Researcher: The target is an RCK N-terminal domain-containing protein from Candidatus Peregrinibacteria. Its site combines helices, strands and loops, and the design is a 64-residue minibinder.

Target sequence: MLLLLIGSGTVGRDAIIERFLNSHPDWRFVSVDDQEEVFLELPEEEQDDPEKGIVAVDTREFFVTTILQCTQKLQEQNLHIIAACDDLPEHLFTLMRSTLGNNLLIIHIGGVHSVEKGKEELYDHFIDTKTTSVKDAQIQLSKLIQTP

Starting binder: MLKKIKDKKRLNIYETLIKRLRKIIEKYEKKGKEDSREYKILLKLVEYFEKKLKEPDGPKVILN

Modeller: All structures and outcomes here are computed, not measured. The binder's opening loop pairs backbones with target Phe29, its first helix lies against target Phe62, Phe63 and Thr66, and its second reaches target Val38 and Leu40. Changes are always in the binder, and each mutant is compared with the current lead.

Researcher: What comes of serine in place of Met1, tyrosine in place of Lys9 and threonine in place of Ile41?

Modeller: The mutant is predicted to be beneficial and becomes the current lead. Tyr9 keeps the backbone pairing and trades a hydrogen bond to target Leu21 for packing against target Pro25 and Arg28, plausibly suiting a broad ring. Ser1 has no steady contact, and Thr41 only grazes the target.

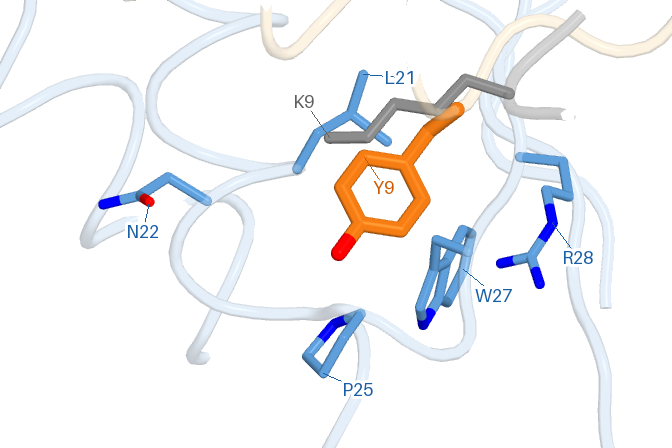
Tyrosine in place of Lys9 near target Leu21, Pro25 and Arg28, with the old side chain gray, the new orange and target residues blue. The close-ups each come from a single predicted structure, whose polar contacts are dashed; the text follows the consensus of the predictions, so the two can differ.

Researcher: And glutamine in place of Thr16, asparagine in place of Arg20 and lysine in place of Tyr48?

Modeller: This is predicted to be beneficial, so all three carry forward. In the first helix, Gln16 adds a hydrogen bond to target Lys73, while Asn20 keeps those to target Thr66 and Gln69. Amides may suit this polar patch. In the second helix, Lys48 exchanges packing on target Val38 for a salt bridge with target Glu36.

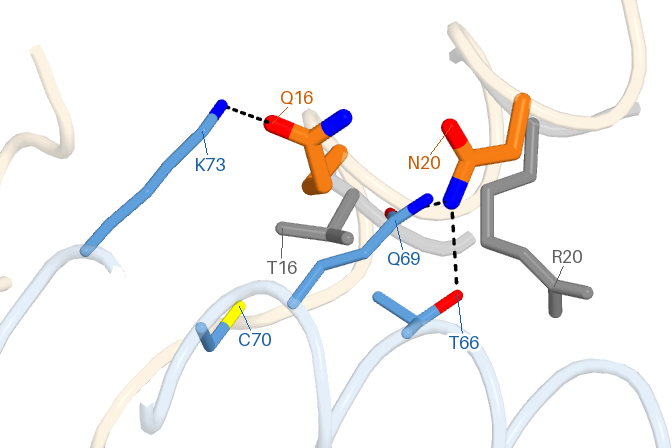
Glutamine in place of Thr16 and asparagine in place of Arg20, overlaid near target Thr66, Gln69 and Lys73.

Researcher: What about isoleucine in place of Leu2, lysine in place of Tyr9, threonine in place of Gln16 and lysine in place of Asn20?

Modeller: They are predicted to be strongly deleterious. No reliable binding arrangement emerges. Removing Tyr9's packing and both amides together may be responsible.

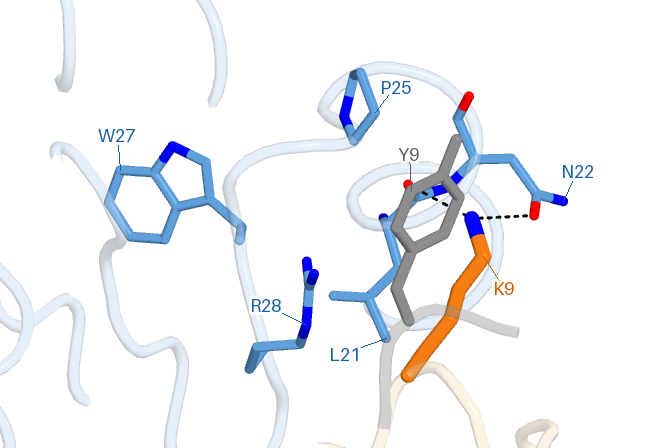
Lysine in place of Tyr9 near target Leu21, Pro25 and Arg28.

Researcher: Alanine in place of Leu2, glycine in place of Lys4 and lysine in place of Leu45?

Modeller: That combination is predicted to be deleterious. Position 45 leaves target Thr59 and Phe62 for a salt bridge with target Glu36. The binder shifts, and its Lys6 loses a salt bridge to target Asp14. Positions 2 and 4 make little contact either way.

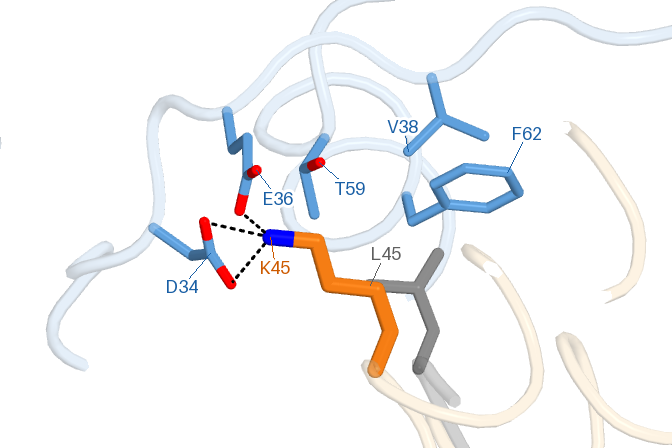
Lysine in place of Leu45 near target Glu36, Thr59 and Phe62.

Researcher: How about valine in place of Leu17, tyrosine in place of Phe49 and asparagine in place of Val61?

Modeller: Predicted to be beneficial, these give the new lead. Tyr49 still packs against target Phe63, and its added hydroxyl probably explains a new hydrogen bond to target Asp34. The smaller Val17 loses target Phe62, and Asn61 releases target Arg28.

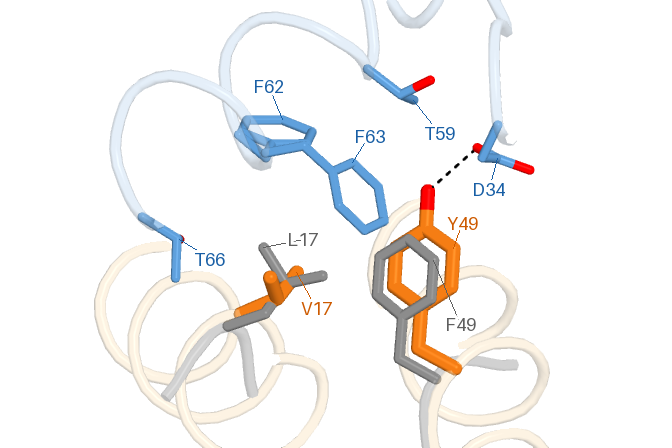
Valine in place of Leu17 and tyrosine in place of Phe49 near target Asp34, Phe62 and Phe63.

Researcher: Histidine in place of Asn20, lysine in place of Tyr28, histidine in place of Lys31 and serine in place of Ile62?

Modeller: The effect is predicted to be deleterious. All four positions disengage, losing hydrogen bonds to target Thr66, Gln69 and Glu41, salt bridges to target Glu41 and Glu44, and packing on target Leu74 and Leu79.

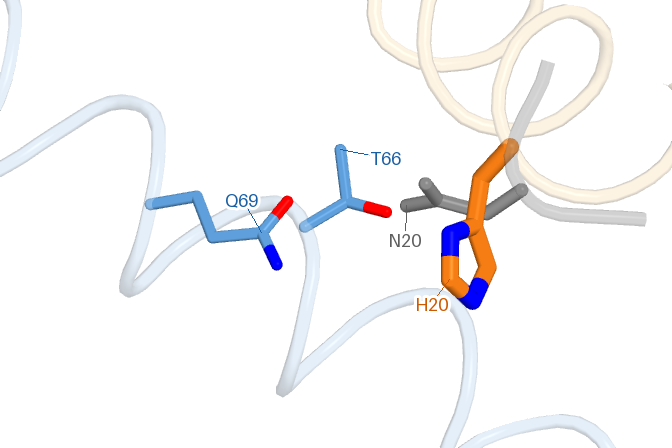
Histidine in place of Asn20 near target Thr66 and Gln69.

Researcher: Take glutamate in place of Lys4, alanine in place of Ile5, phenylalanine in place of Leu21 and isoleucine in place of Glu38.

Modeller: That is predicted to be markedly deleterious. Glu4 withdraws from target Glu18, perhaps through charge repulsion, and the shorter Ala5 loses target Asn22. Binder Phe21 and Ile38 keep their predecessors' partners, so contacts explain the drop only partly.

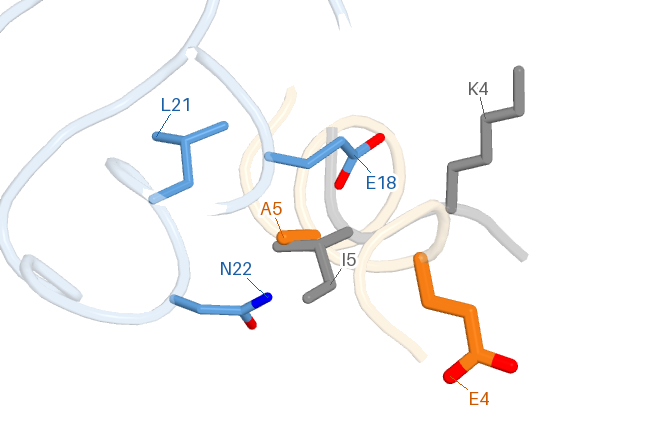
Glutamate in place of Lys4 and alanine in place of Ile5 near target Glu18, Leu21 and Asn22.

Researcher: Lysine in place of Tyr9, tyrosine in place of Gln16 and lysine in place of Ile24?

Modeller: This mutant is predicted to be strongly deleterious. The binder shifts, Lys9 misses target Pro25, and Tyr16 merely brushes target Thr66, where glutamine packs. Lys24 settles against target Phe62, probably a poor neighbour for a charge.

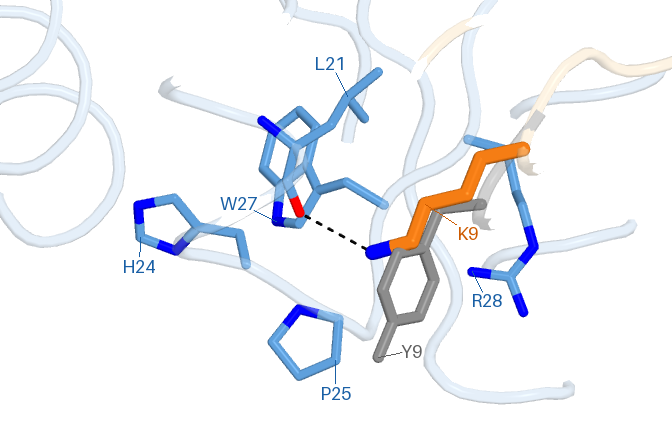
Lysine in place of Tyr9 near target Leu21, Pro25 and Arg28.

Researcher: What follows from alanine in place of Ile13, phenylalanine in place of Tyr28 and glutamine in place of Lys33?

Modeller: The result is predicted to be severely deleterious, with no dependable placement. In the lead, Ile13 packs against target Val30, Phe63 and Thr66, a space alanine probably cannot fill. The other changes remove the hydroxyl and charge that engage target Glu41.

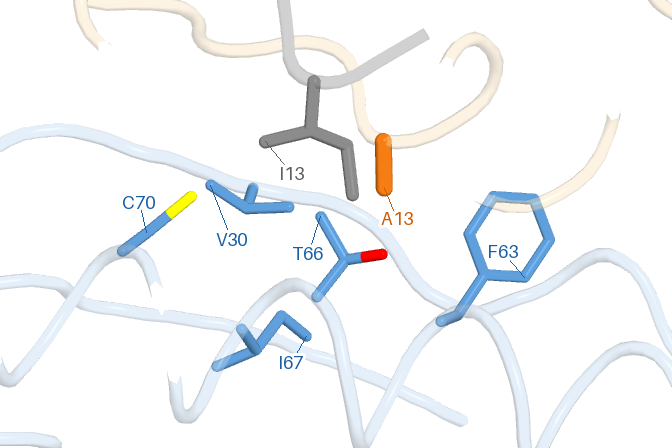
Alanine in place of Ile13 near target Val30, Phe63 and Thr66.

Researcher: Phenylalanine in place of Tyr9, valine in place of Arg10 and glutamate in place of Leu21?

Modeller: Together they are predicted to be highly deleterious, and the complex is uncertain. The lead's Arg10 rests on target Phe29 and its Leu21 on target Phe62. Charge against that second ring may be costly, but tyrosine's missing hydroxyl cannot be judged separately.

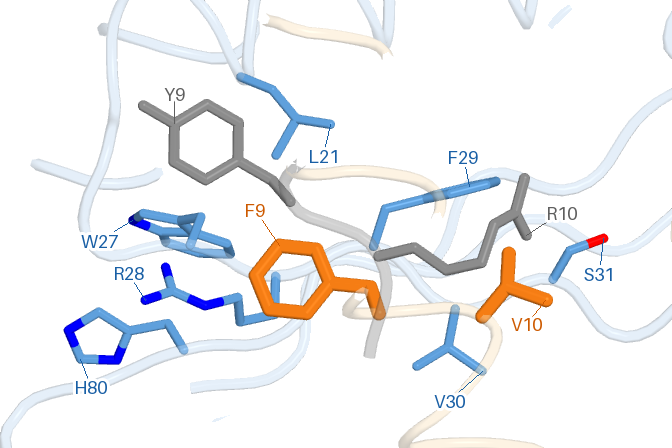
Phenylalanine in place of Tyr9 and valine in place of Arg10, overlaid near target Leu21, Arg28 and Phe29.

Researcher: And tyrosine in place of Leu21, arginine in place of Glu38 and proline in place of Lys48?

Modeller: These are predicted to be strongly deleterious. Tyr21 stays on target Phe62, but the binder shifts and Arg38 leaves target Phe39. Pro48 forfeits salt bridges to target Asp34 and Glu36 and may distort the second helix.

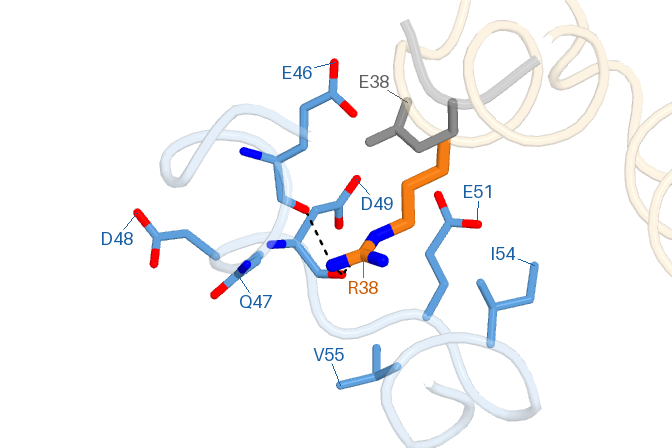
Arginine in place of Glu38 near target Glu46, Glu51 and Val55.

Researcher: Threonine in place of Arg10, isoleucine in place of Leu21 and asparagine in place of Ile62?

Modeller: The set is predicted to be deleterious. Thr10 and Ile21 retain their aromatic partners. The polar Asn62, in the tail, gives up packing on target Leu74 and Leu79 and a backbone hydrogen bond to target Gln77, which may contribute.

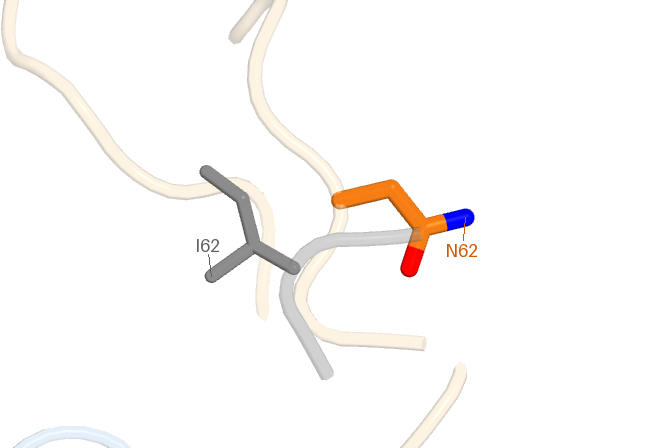
Asparagine in place of Ile62, overlaid, with no target residue close enough to draw.

Researcher: How do methionine in place of Tyr9, serine in place of Gln16 and isoleucine in place of Asn20 fare?

Modeller: They are predicted to be sharply deleterious. Met9 loses target Arg28, and the short Ser16 scarcely reaches target Thr66. Ile20 packs on target Phe62 but cannot supply asparagine's hydrogen bonds to target Thr66 and Gln69.

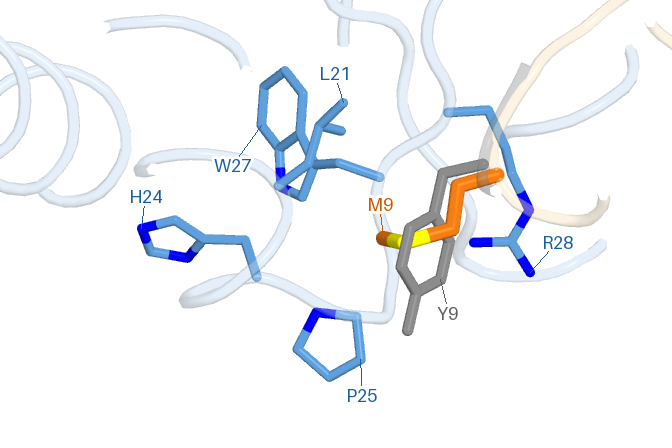
Methionine in place of Tyr9 near target Leu21, Pro25 and Arg28.

Researcher: Glycine in place of Lys4, proline in place of Lys6 and aspartate in place of Tyr9?

Modeller: This trio is predicted to be deleterious. Gly4 only skims target Glu18, Pro6 loses lysine's packing and its salt bridge to target Asp14, and Asp9 keeps just the backbone pairing. That pairing apparently needs side-chain support.

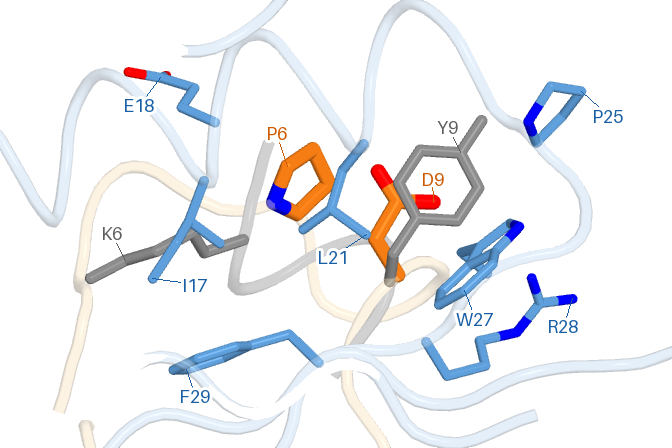
Proline in place of Lys6 and aspartate in place of Tyr9 near target Ile17, Leu21 and Phe29.

Researcher: Consider lysine in place of Tyr9, lysine in place of Asn20 and phenylalanine in place of Tyr49.

Modeller: The mutant is predicted to be strongly deleterious. As the binder shifts, Lys9 misses target Pro25, Lys20 bonds to target Thr65 and Thr66 but loses target Gln69, and Phe49 lacks the hydrogen bond to target Asp34.

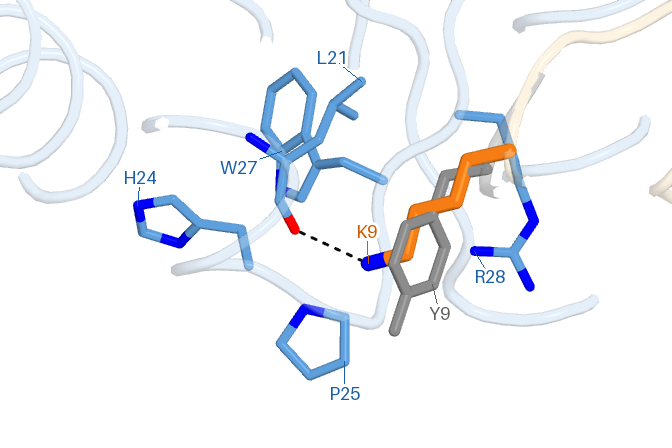
Lysine in place of Tyr9 near target Leu21, Pro25 and Arg28.

Researcher: Alanine in place of Leu2, aspartate in place of Tyr14 and arginine in place of Lys52?

Modeller: These are predicted to be beneficial and form the new lead. Binder Asp14 gives up target Phe63, Ala2 makes no steady contact, and the previously unengaged position 52 packs on target Val38. The gain may come from repositioning, since binder Arg10 now forms a salt bridge with target Asp34 and binder Leu11 meets target Arg28 and Leu74.

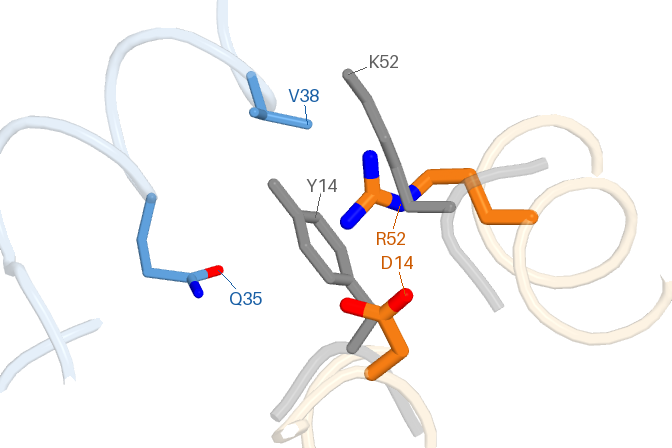
Aspartate in place of Tyr14 and arginine in place of Lys52, overlaid near target Gln35 and Val38.

Researcher: Methionine in place of Ser1, arginine in place of Thr41, lysine in place of Arg52 and leucine in place of Ile62?

Modeller: The outcome is predicted to be neutral, so the current lead stays. Arg41 swaps packing on target Ile54 for a salt bridge with target Glu46, while Lys52 loosens from target Val38, perhaps offsetting it. Positions 1 and 62 behave as before.

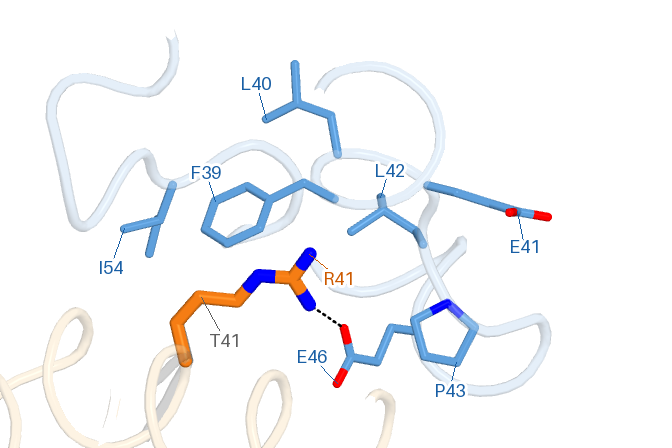
Arginine in place of Thr41 near target Glu46 and Ile54.

Researcher: What about glycine in place of Lys4, lysine in place of Leu45, lysine in place of Glu50 and leucine in place of Ile62?

Modeller: This is predicted to be beneficial and takes over as lead. Lys45 keeps packing on target Phe39 and adds a hydrogen bond to its backbone. Gly4 loosens from target Glu18, possibly freeing the loop, as binder Ala2 reaches target Phe29 and Asp34. Lys50 has no steady partner, and Leu62 releases target Arg28. Gly4 and Lys45 also occur in an earlier deleterious mutant, so context seems to matter.

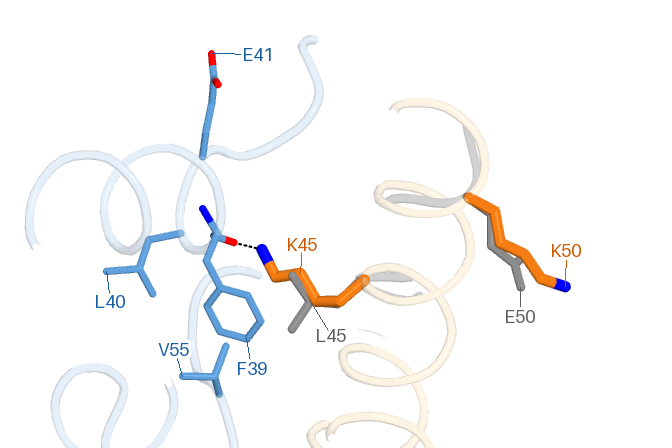
Lysine in place of Leu45 and of Glu50 near target Phe39, Leu40 and Glu41.

Researcher: Glutamate in place of Arg10, alanine in place of Ile13 and alanine in place of Glu38?

Modeller: They are predicted to be severely deleterious, leaving no trustworthy arrangement. Glu10 would repel target Asp34, which arginine attracts, while the alanines would likely reduce packing against target Val30, Phe63, Cys70 and Ala56.

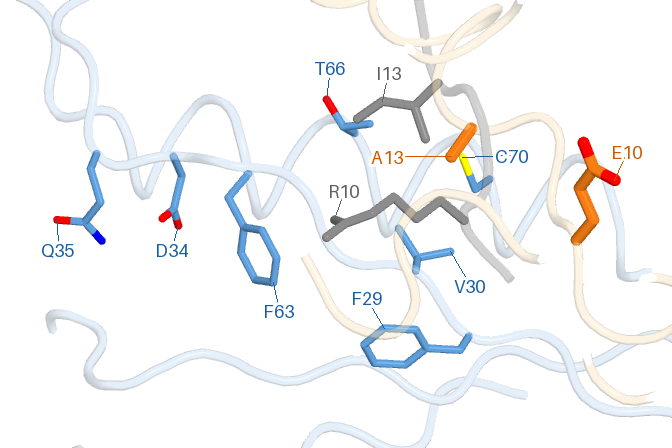
Glutamate in place of Arg10 and alanine in place of Ile13 near target Val30, Asp34 and Phe63.

Researcher: Which design is best overall?

Modeller: The current lead, carrying Gly4, Lys45, Lys50 and Leu62, has a confidently modelled interface and is predicted to be far better than the start.

Its sequence is SAKGIKDKYRLNIDEQVIKNLRKIIEKYEKKGKEDSREYKTLLKKVEKYKKRLKEPDGPKNLLN

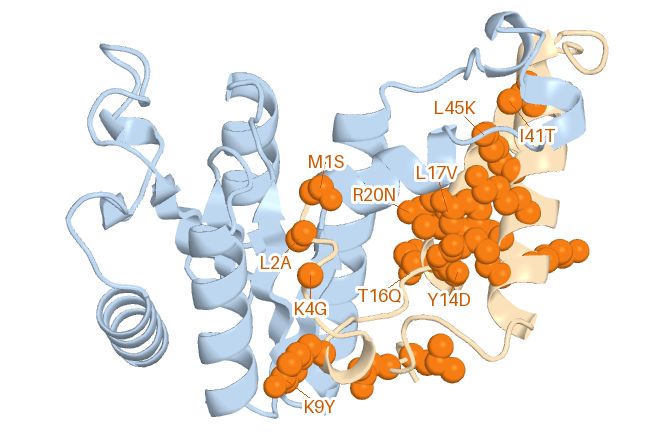
The final complex, target pale blue and binder pale orange, with side chains that differ from the start as orange spheres.

Researcher: What does this target want from a binder?

Modeller: Changes come in groups, so individual credit is inferred. The predictions favor a loop paired with target Phe29, with tyrosine at binder position 9 against target Leu21, arginine at 10 beside target Asp34, and bulky hydrophobic residues at 11 and 13 over target Val30. In the first helix, they favor amides at 16 and 20 facing target Thr66, Gln69 and Lys73, and leucine at 21 on target Phe62. In the second, Lys45, Lys48, Tyr49 and Arg52 cover target Val38 and Phe39.

They disfavor shrinking binder Ile13, proline at 6 or 48, and polar residues at 62. Every mutant replacing binder Tyr9, Asn20 or Leu21 is predicted to be deleterious, so those are the safest to keep.